The starting design is a 93-residue minibinder that lays a β-sheet and its loops against the EthD domain-containing protein from Rhodococcus.

Target sequence: MHTLMVLYGRPDDHDAFRAYYRDTHLPIARKLPGVRAIRHTVDIAAAEGPTPFAAIFEADFDSAEEMFAALASPEGAAAQADVPHFATGGVQILHFEPTST

Starting binder sequence: GRRILKSPDYKAIINVVDEELIPEELIERIEELFYEGKIEEIEELLEKFAKEKGLTFIEYKNELYEEGYKYKMQAIFNKDDEPILPAIIAEKQ

Predicted complex (target, then binder):
Amino acid sequence: MHTLMVLYGRPDDHDAFRAYYRDTHLPIARKLPGVRAIRHTVDIAAAEGPTPFAAIFEADFDSAEEMFAALASPEGAAAQADVPHFATGGVQILHFEPTST
Amino acid sequence: GRRILKSPDYKAIINVVDEELIPEELIERIEELFYEGKIEEIEELLEKFAKEKGLTFIEYKNELYEEGYKYKMQAIFNKDDEPILPAIIAEKQ
């Protein structure tokens, strides 16, 4: 299993970010092909102080190959093209093989 | 259709979504440049093609890394903002 993770930094306008993410971006991102599971949140707390992140999105794939195929899909291209419309705090894209122990 | 390219220092996925707007000659030229190791010229070619056809070329700012490769992602969109040529090109670090 391979997980794609997208970390959204603190935006200029938190309410606008949350509304666009929920109402516009997520419907686009949910169309990624080959996804086994999706997890996301806009409610992130830090142990101390304000959270450095506005949102987390995770998508599970059978393999890194399936993840890259999804990113090279029309749905993946559309999702990536939409990011600048709302993510004024930037994004970091990470991926990994989750370990269970 | 999707094309997967591999060489010692590079990998690519080229996904032709709209075969009516994306001519085979463009794909053949991309493949030539890829196997010559001229990755920056592929990006220039795609940008020039999009401009000539009144289409949009976007190179995404974020990079991905996997197994010693750096992946750069880009796409051409039609006039309705629909992606017609997603492409990922990777370079061995």
């Amino acid at each position: 299993m391979h997980t794609l993770m997208v970390l959204y930094g603190r935006p200029d306008d938190h309410d606008a970010f949350r509304a666009y993410y929920r109402d516009t971006h997520l419907p686009i991102a949910r169309k990624l092909p080959g996804v086994r599971a999706i997890r996301h949140t806009v409610d992130i707390a830090a142990a101390e102080g304000p959270t450095p992140f506005a949102a987390i999105f995770e998508a599970d794939f059978d393999s890194a190959e399936e993840m890259f195929a999804a990113l090279a899909s029309p749905e993946g291209a559309a999702a990536q093209a939409d990011v600048p419309h709302f993510a004024t705090g930037g994004v970091q894209i990470l991926h990994f093989e989750p370990t269970s122990t | 259709g999707r094309r997967i390219l591999k060489s010692p220092d590079y990998k690519a996925i080229i996904n032709v979504v709209d075969e009516e707007l994306i001519p085979e000659e463009l794909i053949e030229r991309i493949e030539e440049l890829f196997y010559e190791g001229k990755i920056e010229e592929i990006e220039e070619l795609l940008e020039k093609f999009a401009k000539e056809k009144g289409l949009t070329f976007i190179e995404y700012k974020n990079e991905l890394y996997e197994e010693g490769y750096k992946y750069k992602m880009q796409a051409i969109f039609n006039k309705d903002d629909e992606p017609i040529l997603p492409a990922i090109i990777a370079e061995k670090q």

Much of the binder's footprint covers a helical stretch running from target Phe68 to Ala81, rich in alanine and largely nonpolar. The binder segment from Asn62 to Glu66 also reaches a target strand bearing Ile93 and His95. All structures and binding outcomes here are computer predictions, not measurements. Each variant is built on and compared with the current lead, initially the starting design, and residues belong to the binder unless marked as the target's.

Variant 1 combines Asn15→Leu with Leu64→Met and is strongly disfavored by the calculation. In the lead, Asn15 hydrogen-bonds to the backbone of target Ala72, while Leu64 rests against target Phe68, Ile93 and His95. The variant has no reliable predicted placement. Leucine's side chain cannot supply the hydrogen bond, a plausible cost, although the methionine may also contribute.

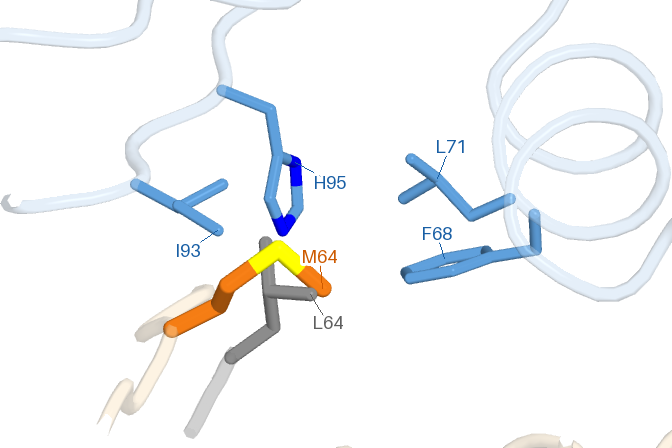
Leu64→Met beside target Phe68, Leu71, Ile93 and His95, with the old side chain in gray, the new one in orange and target residues in blue. Each close-up shows one of several predicted models, with close polar atoms joined by dashes; some don't hold up in repeat predictions, and the text doesn't count them.

Variant 2 carries Arg2→Ile, Asn62→Tyr and Tyr65→Arg, a set the calculation heavily disfavors. Originally Arg2 grazes target Ala69, Asn62 lies against target Ile93, and the backbone of Tyr65 hydrogen-bonds to target His95. The new complex is too uncertain for its contacts to explain the result.

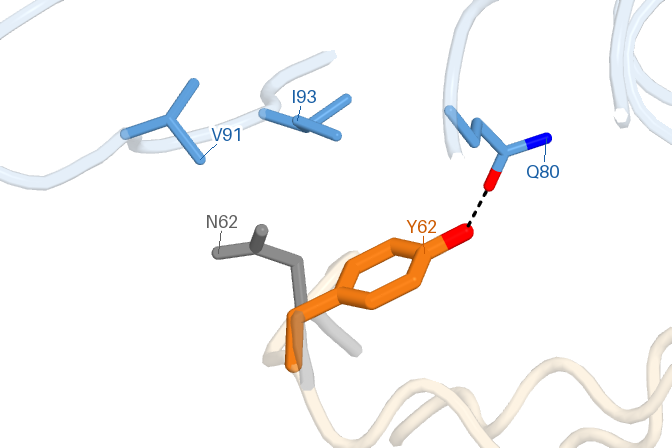
Asn62→Tyr near target Gln80, Val91 and Ile93.

With Tyr60→Gly and Tyr65→Ser, variant 3 is disfavored by a wide margin. Tyr60 covers target Ala77, Gln80 and Ala81 and hydrogen-bonds to the backbone of that Ala77, whereas glycine only brushes target Gln80. Ser65 loses the backbone bond to target His95. Leu64 also leaves target Phe68, and Pro86 trades target Ala77 for Pro74. Small alanines leave room for a ring to lie against a helix, and glycine probably leaves that surface bare.

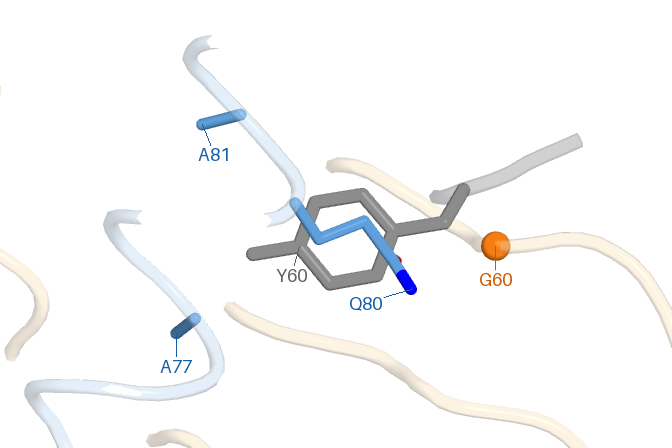
Tyr60→Gly with target Ala77, Gln80 and Ala81.

Leu64→Trp, Tyr71→Met and Phe77→Thr make up variant 4, which is strongly disfavored. In the lead, Leu64 and Tyr71 both meet target Phe68, and Phe77 covers target Ala77 and Ala81. No dependable arrangement emerges for the variant, so crowding by tryptophan and the loss of the native rings are only possible explanations.

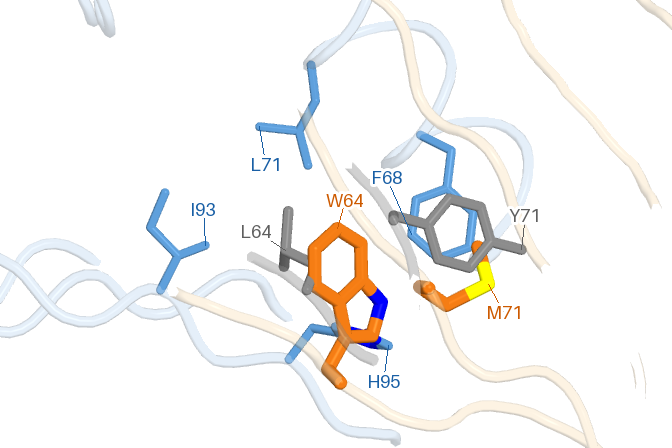
Leu64→Trp and Tyr71→Met among target Phe68, Leu71, Ile93 and His95.

Variant 5 introduces Leu64→Tyr, Tyr71→Ile and Pro86→Leu, and the calculation sharply disfavors it. These mutations reshape the surroundings of target Phe68 and replace a compact proline that sits against target Ala72, Ser73 and Ala77. A poorer fit is conceivable, but the binder cannot be placed with enough certainty to tell.

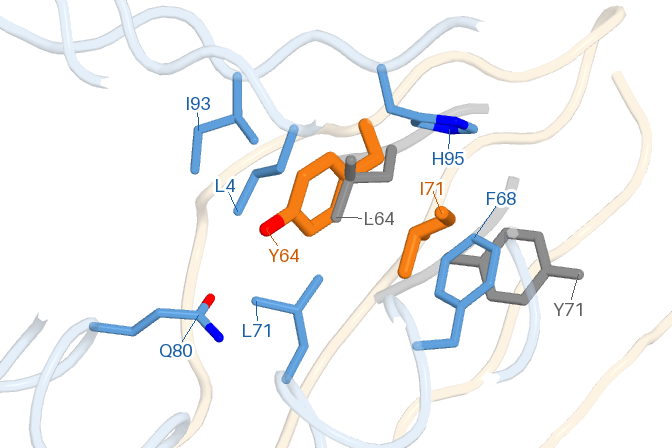
Leu64→Tyr and Tyr71→Ile shown with target Phe68, Leu71, Ile93 and His95.

Variant 6 pairs Tyr60→Phe with Ile88→Met and is favored by the calculation. Phe60 gives up the hydrogen bond but still covers target Ala77, Gln80 and Ala81, suggesting that the ring matters more than the hydroxyl. Ile88 contacts target Phe68, Leu71 and Ala72, whereas Met88 only skims that alanine. Pro86 exchanges target Ala72 for Pro74, Ile13 loses target Phe68, and Leu64 loses target His95. These changes, mostly losses, do not explain the gain. Both mutations carry forward into the new lead.

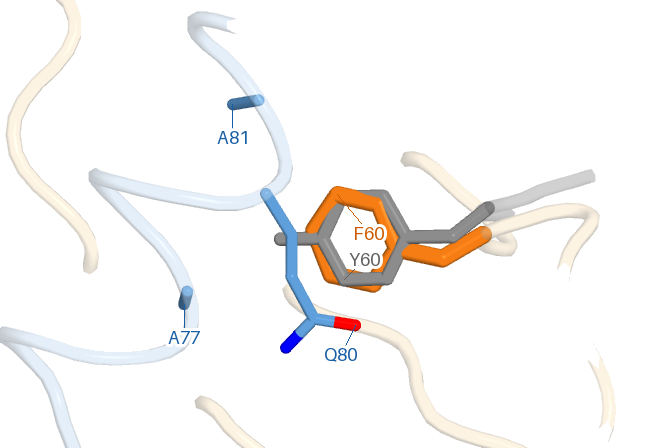
Tyr60→Phe alongside target Ala77, Gln80 and Ala81.

Tyr71→Lys and Pro86→Leu, in variant 7, are heavily disfavored. The current lead sets Tyr71 against target Phe68 and Pro86 against target Ser73 and Pro74, while the variant finds no trustworthy placement. A charged lysine is probably a poor replacement beside the target's ring, though the proline substitution could equally be responsible.

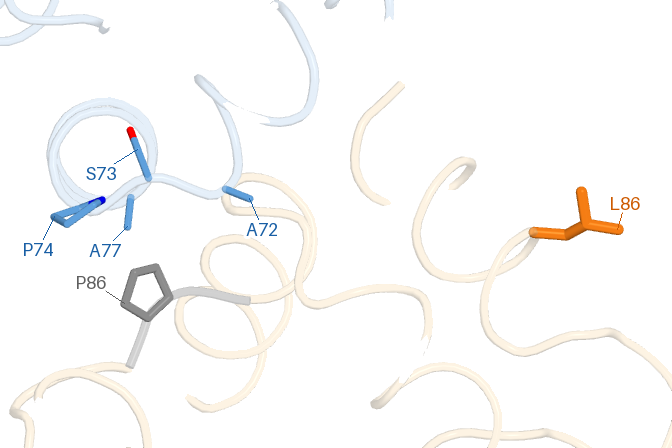
Pro86→Leu overlaid on the earlier design's pose, with target Ala72, Ser73, Pro74 and Ala77.

For variant 8 the mutations are Asn62→Tyr and Met73→Arg, and the calculation disfavors the pair. Tyr62 keeps target Ile93 and adds target Val91. Arg73 retains methionine's contacts with target Leu71 and Gln80 and hydrogen-bonds to the latter, while Met88 gains target Leu71. The added contacts do not account for the decline, which might reflect the cost of partly burying a charge.

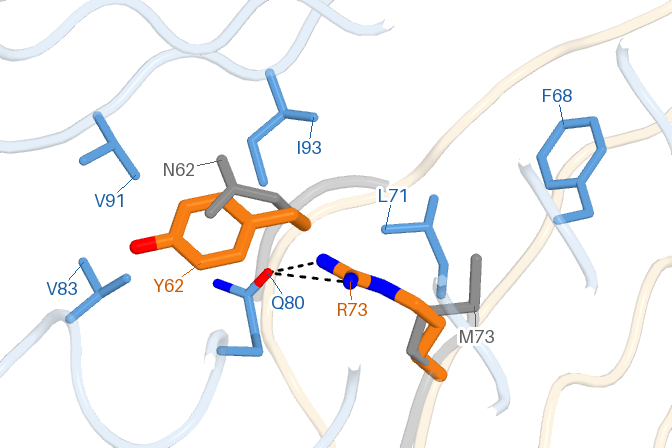
Met73→Arg and Asn62→Tyr near target Leu71, Gln80, Val91 and Ile93.

Variant 9, with Phe60→Leu, Asn62→Tyr and Met73→Phe, is strongly disfavored. In the lead, Phe60 and Met73 both touch target Gln80, and Asn62 touches target Ile93. Redistributing bulk among these sites may spoil the fit, but the modelled complex is too doubtful to supply new contacts.

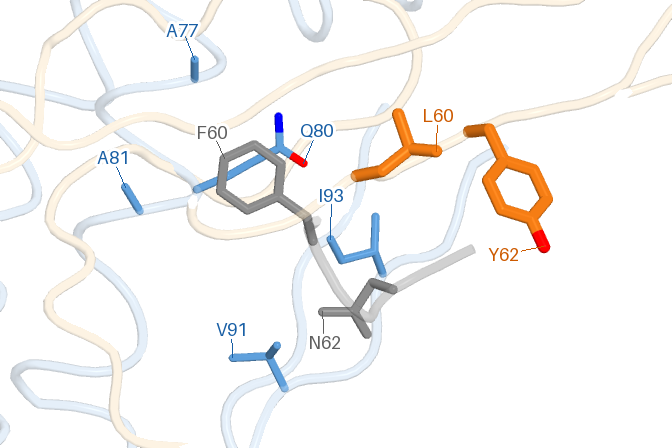
Asn62→Tyr and Phe60→Leu superposed on the earlier design's pose, with target Ala77, Gln80, Ala81, Val91 and Ile93.

Variant 10 joins Phe60→Leu and Met73→Phe to Tyr65→Gln and is disfavored by a large margin. Leu60 holds target Gln80 but releases target Ala77 and Ala81. Gln65 preserves the bond to target His95, as a backbone interaction can. Phe73 adds target Ala77 to methionine's contacts, Ile13 regains target Phe68, and Pro86 regains target Ala72. The reduced coverage at position 60 is a likely liability, though it is not isolated.

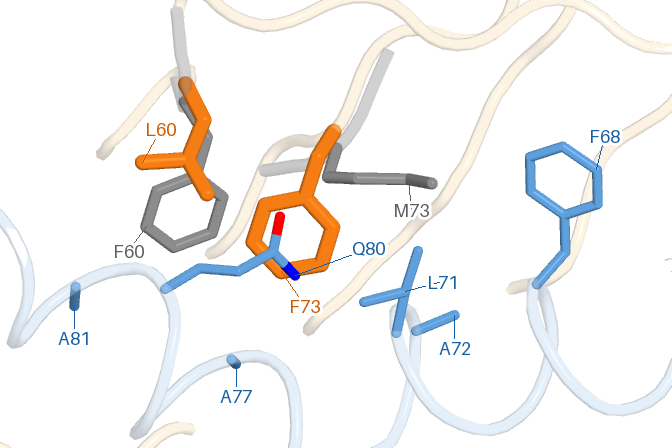
Met73→Phe and Phe60→Leu beside target Leu71, Ala77, Gln80 and Ala81.

Asn15→Leu and Val17→Ile define variant 11, which the calculation sharply disfavors. The lead's Asn15 bonds to the backbone of target Ala72, and Val17 leans on target Pro74. As in variant 1, which shares Leu15, no credible docking is predicted. This points toward the asparagine's hydrogen bond, although another mutation accompanies it each time.

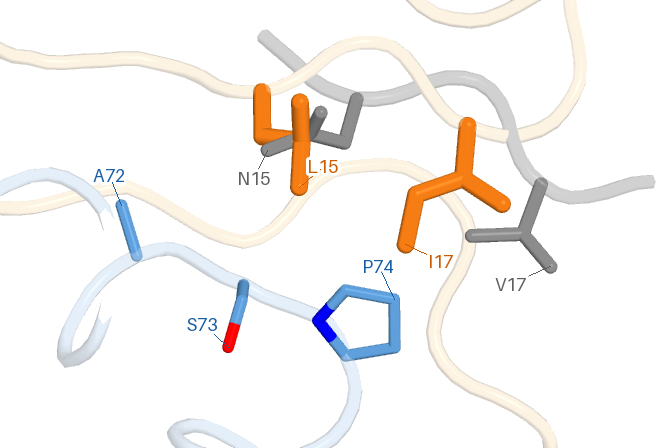
Asn15→Leu and Val17→Ile with target Ala72, Ser73 and Pro74.

Variant 12 makes the mutations Ile13→Phe and Asn62→Phe and is heavily disfavored. Ile13 normally abuts target Ala72, and Asn62 abuts target Ile93. A rigid ring may be hard to accommodate so close to the target helix at position 13, but the variant's uncertain placement leaves the cause open.

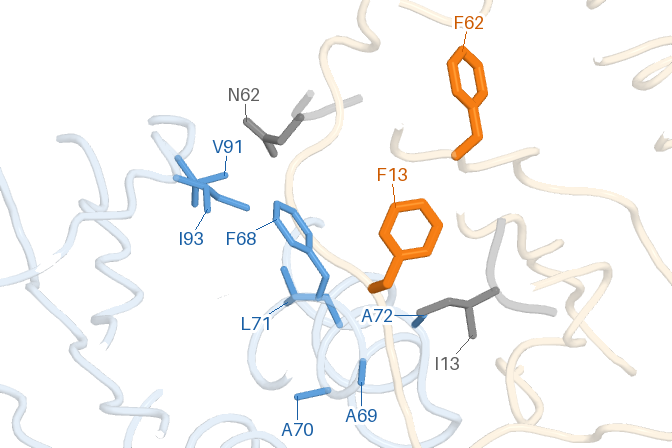
Asn62→Phe and Ile13→Phe laid onto the earlier design's pose, near target Phe68, Ala72, Val91 and Ile93.

Ile4→Leu, Glu66→Tyr and Met73→Gln form variant 13, which the calculation favors. Tyr66 keeps glutamate's contacts with target Phe68 and His95 and extends to target His2 and Ala64, a patch whose rings and methyl group plausibly suit an aromatic partner. Gln73 replaces methionine's packing with hydrogen bonds to target Gln80 and the backbone of target Leu71. Ile13 gains target Phe68 and Met88 gains target Leu71, while position 4 has no persistent contact before or after. The credit cannot be divided, and all three mutations pass into the new lead.

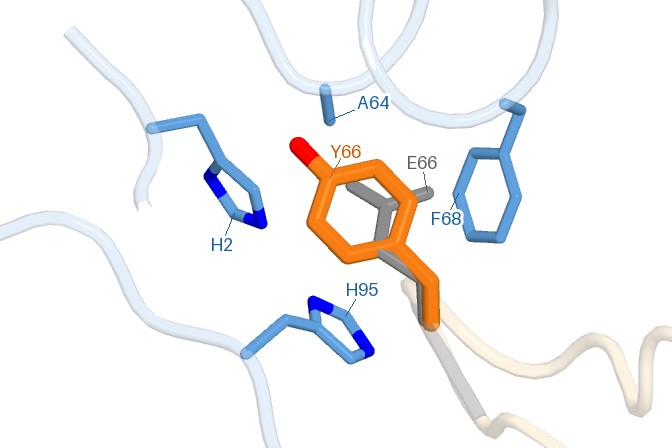
Glu66→Tyr among target His2, Ala64, Phe68 and His95.

Variant 14 carries Ile27→Val, Glu63→Ala and Tyr69→Trp and is strongly disfavored by the calculation. None of the original residues consistently touches the target, yet the variant cannot be positioned reliably. Contacts offer no explanation, and an effect on the binder's own fold is one possibility.

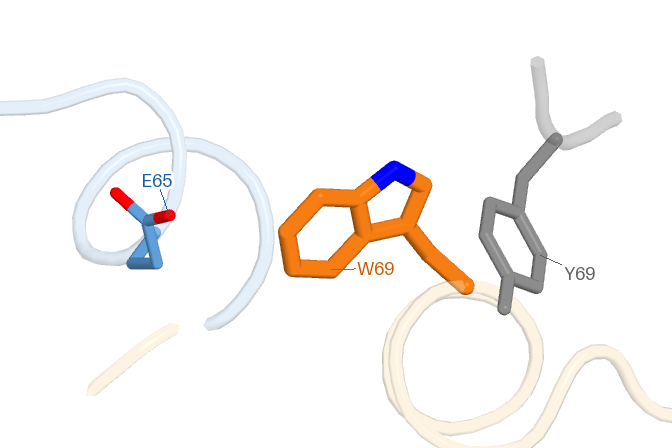
Tyr69→Trp overlaid on the earlier design's pose, with target Glu65.

With Asn62→Ser, Leu64→Arg and Tyr71→Phe, variant 15 is disfavored by a wide margin. The shorter Ser62 merely grazes target Ile93 and Gln80. Arg64 keeps target Phe68 but leaves target Ile93 for Leu71 and His95, and Phe71 maintains the contact with target Phe68. Tyr65 loses its backbone bond to target His95, suggesting that the binder's hold along the target strand is disturbed, perhaps by a long, charged side chain in a hydrophobic site.

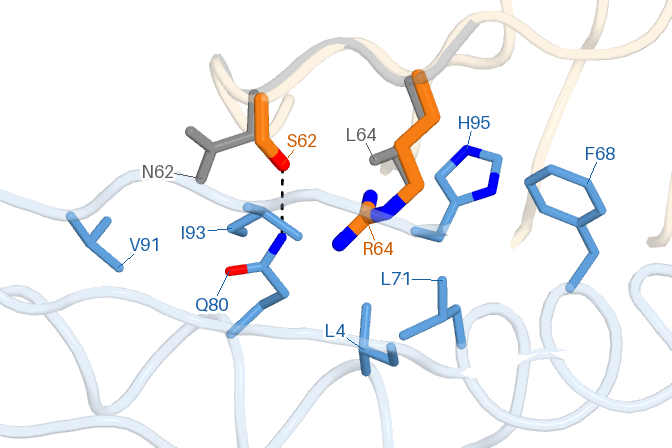
Leu64→Arg and Asn62→Ser with target Phe68, Leu71, Gln80, Ile93 and His95.

Variant 16 introduces Leu64→Val and Tyr66→Arg, and the calculation heavily disfavors it. Valine still meets target Phe68 but falls short of target Ile93. Arg66 retains target Ala64, Phe68 and His95 while losing target His2. Both leucine's reach and tyrosine's flat face may be needed to span the target's helix and strands.

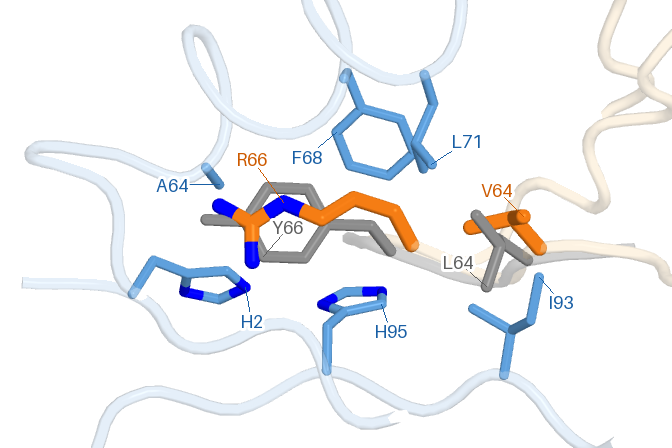
Tyr66→Arg and Leu64→Val near target His2, Ala64, Phe68, Ile93 and His95.

Val17→Glu and Phe60→Asn, in variant 17, are disfavored. Glu17 stays against target Pro74, but Asn60 keeps only target Gln80. Gln73 loses its bond to that glutamine, and Ile13 and Met88 leave target Phe68, although Leu64 gains target His95 and Met88 gains target Ala72. A small polar group appears unable to replace the ring over the target's alanines.

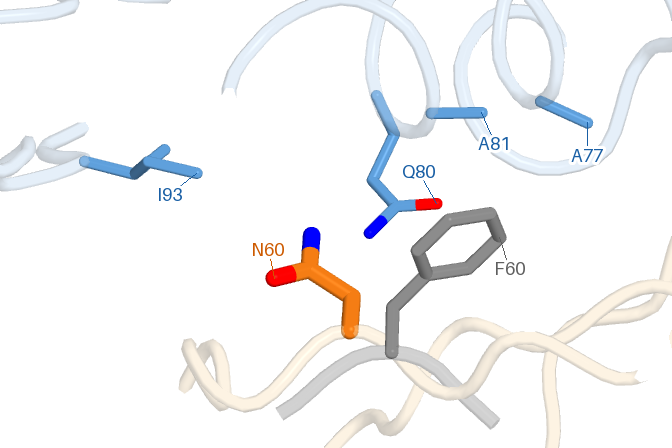
Phe60→Asn beside target Ala77, Gln80, Ala81 and Ile93.

Variant 18 combines Phe60→Ile, Tyr71→Ile and Pro83→Ile and is sharply disfavored. Ile60 retains only target Gln80, and Ile71 still meets target Phe68. Ile83 keeps proline's contacts with target Pro74 and Ala77 but loses target Ala78. Ile13, Tyr66 and Phe77 part from target Phe68, His2 and Ala77 respectively, while Met88 gains target Ala72. Hydrophobicity alone seems not to substitute for the original shapes.

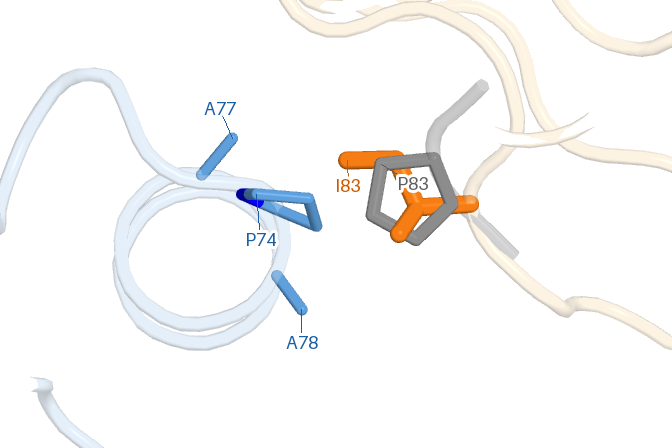
Pro83→Ile with target Pro74, Ala77 and Ala78.

The best design overall is variant 13, which carries Ile4→Leu, Tyr60→Phe, Glu66→Tyr, Met73→Gln and Ile88→Met. The calculation strongly favors it over the starting design, and its interface is predicted with confidence.

Final binder sequence: GRRLLKSPDYKAIINVVDEELIPEELIERIEELFYEGKIEEIEELLEKFAKEKGLTFIEFKNELYYEGYKYKQQAIFNKDDEPILPAMIAEKQ

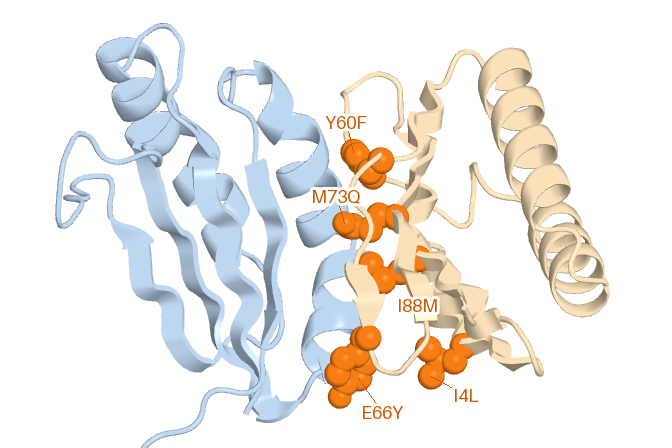
The whole final complex, with the target in pale blue, the binder in pale orange and side chains that differ from the start as orange spheres.

The predictions favor a binder that covers this target's nonpolar helical face with closely fitting side chains, although every variant changes several residues, so preferences at single positions remain inferences. Aromatic rings at binder positions 60 and 77 cover target Ala77 and Ala81, and position 60 needs no hydroxyl. Ile13, Leu64, Tyr66, Tyr71 and Met88 surround target Phe68, with leucine bridging to target Ile93 and Tyr66 to target His2 and His95. Val17, Pro83 and Pro86 provide compact surfaces around target Pro74.

Polar groups are favored where they are neutral and have a partner: Asn15 with the backbone of target Ala72, Gln73 with target Gln80 and the backbone of target Leu71, and the backbone of position 65 with target His95. The predictions argue against combinations that remove the ring at position 60, replace Asn15, Asn62, Leu64 or the interface prolines, or put a positive charge at position 64, 66, 71 or 73.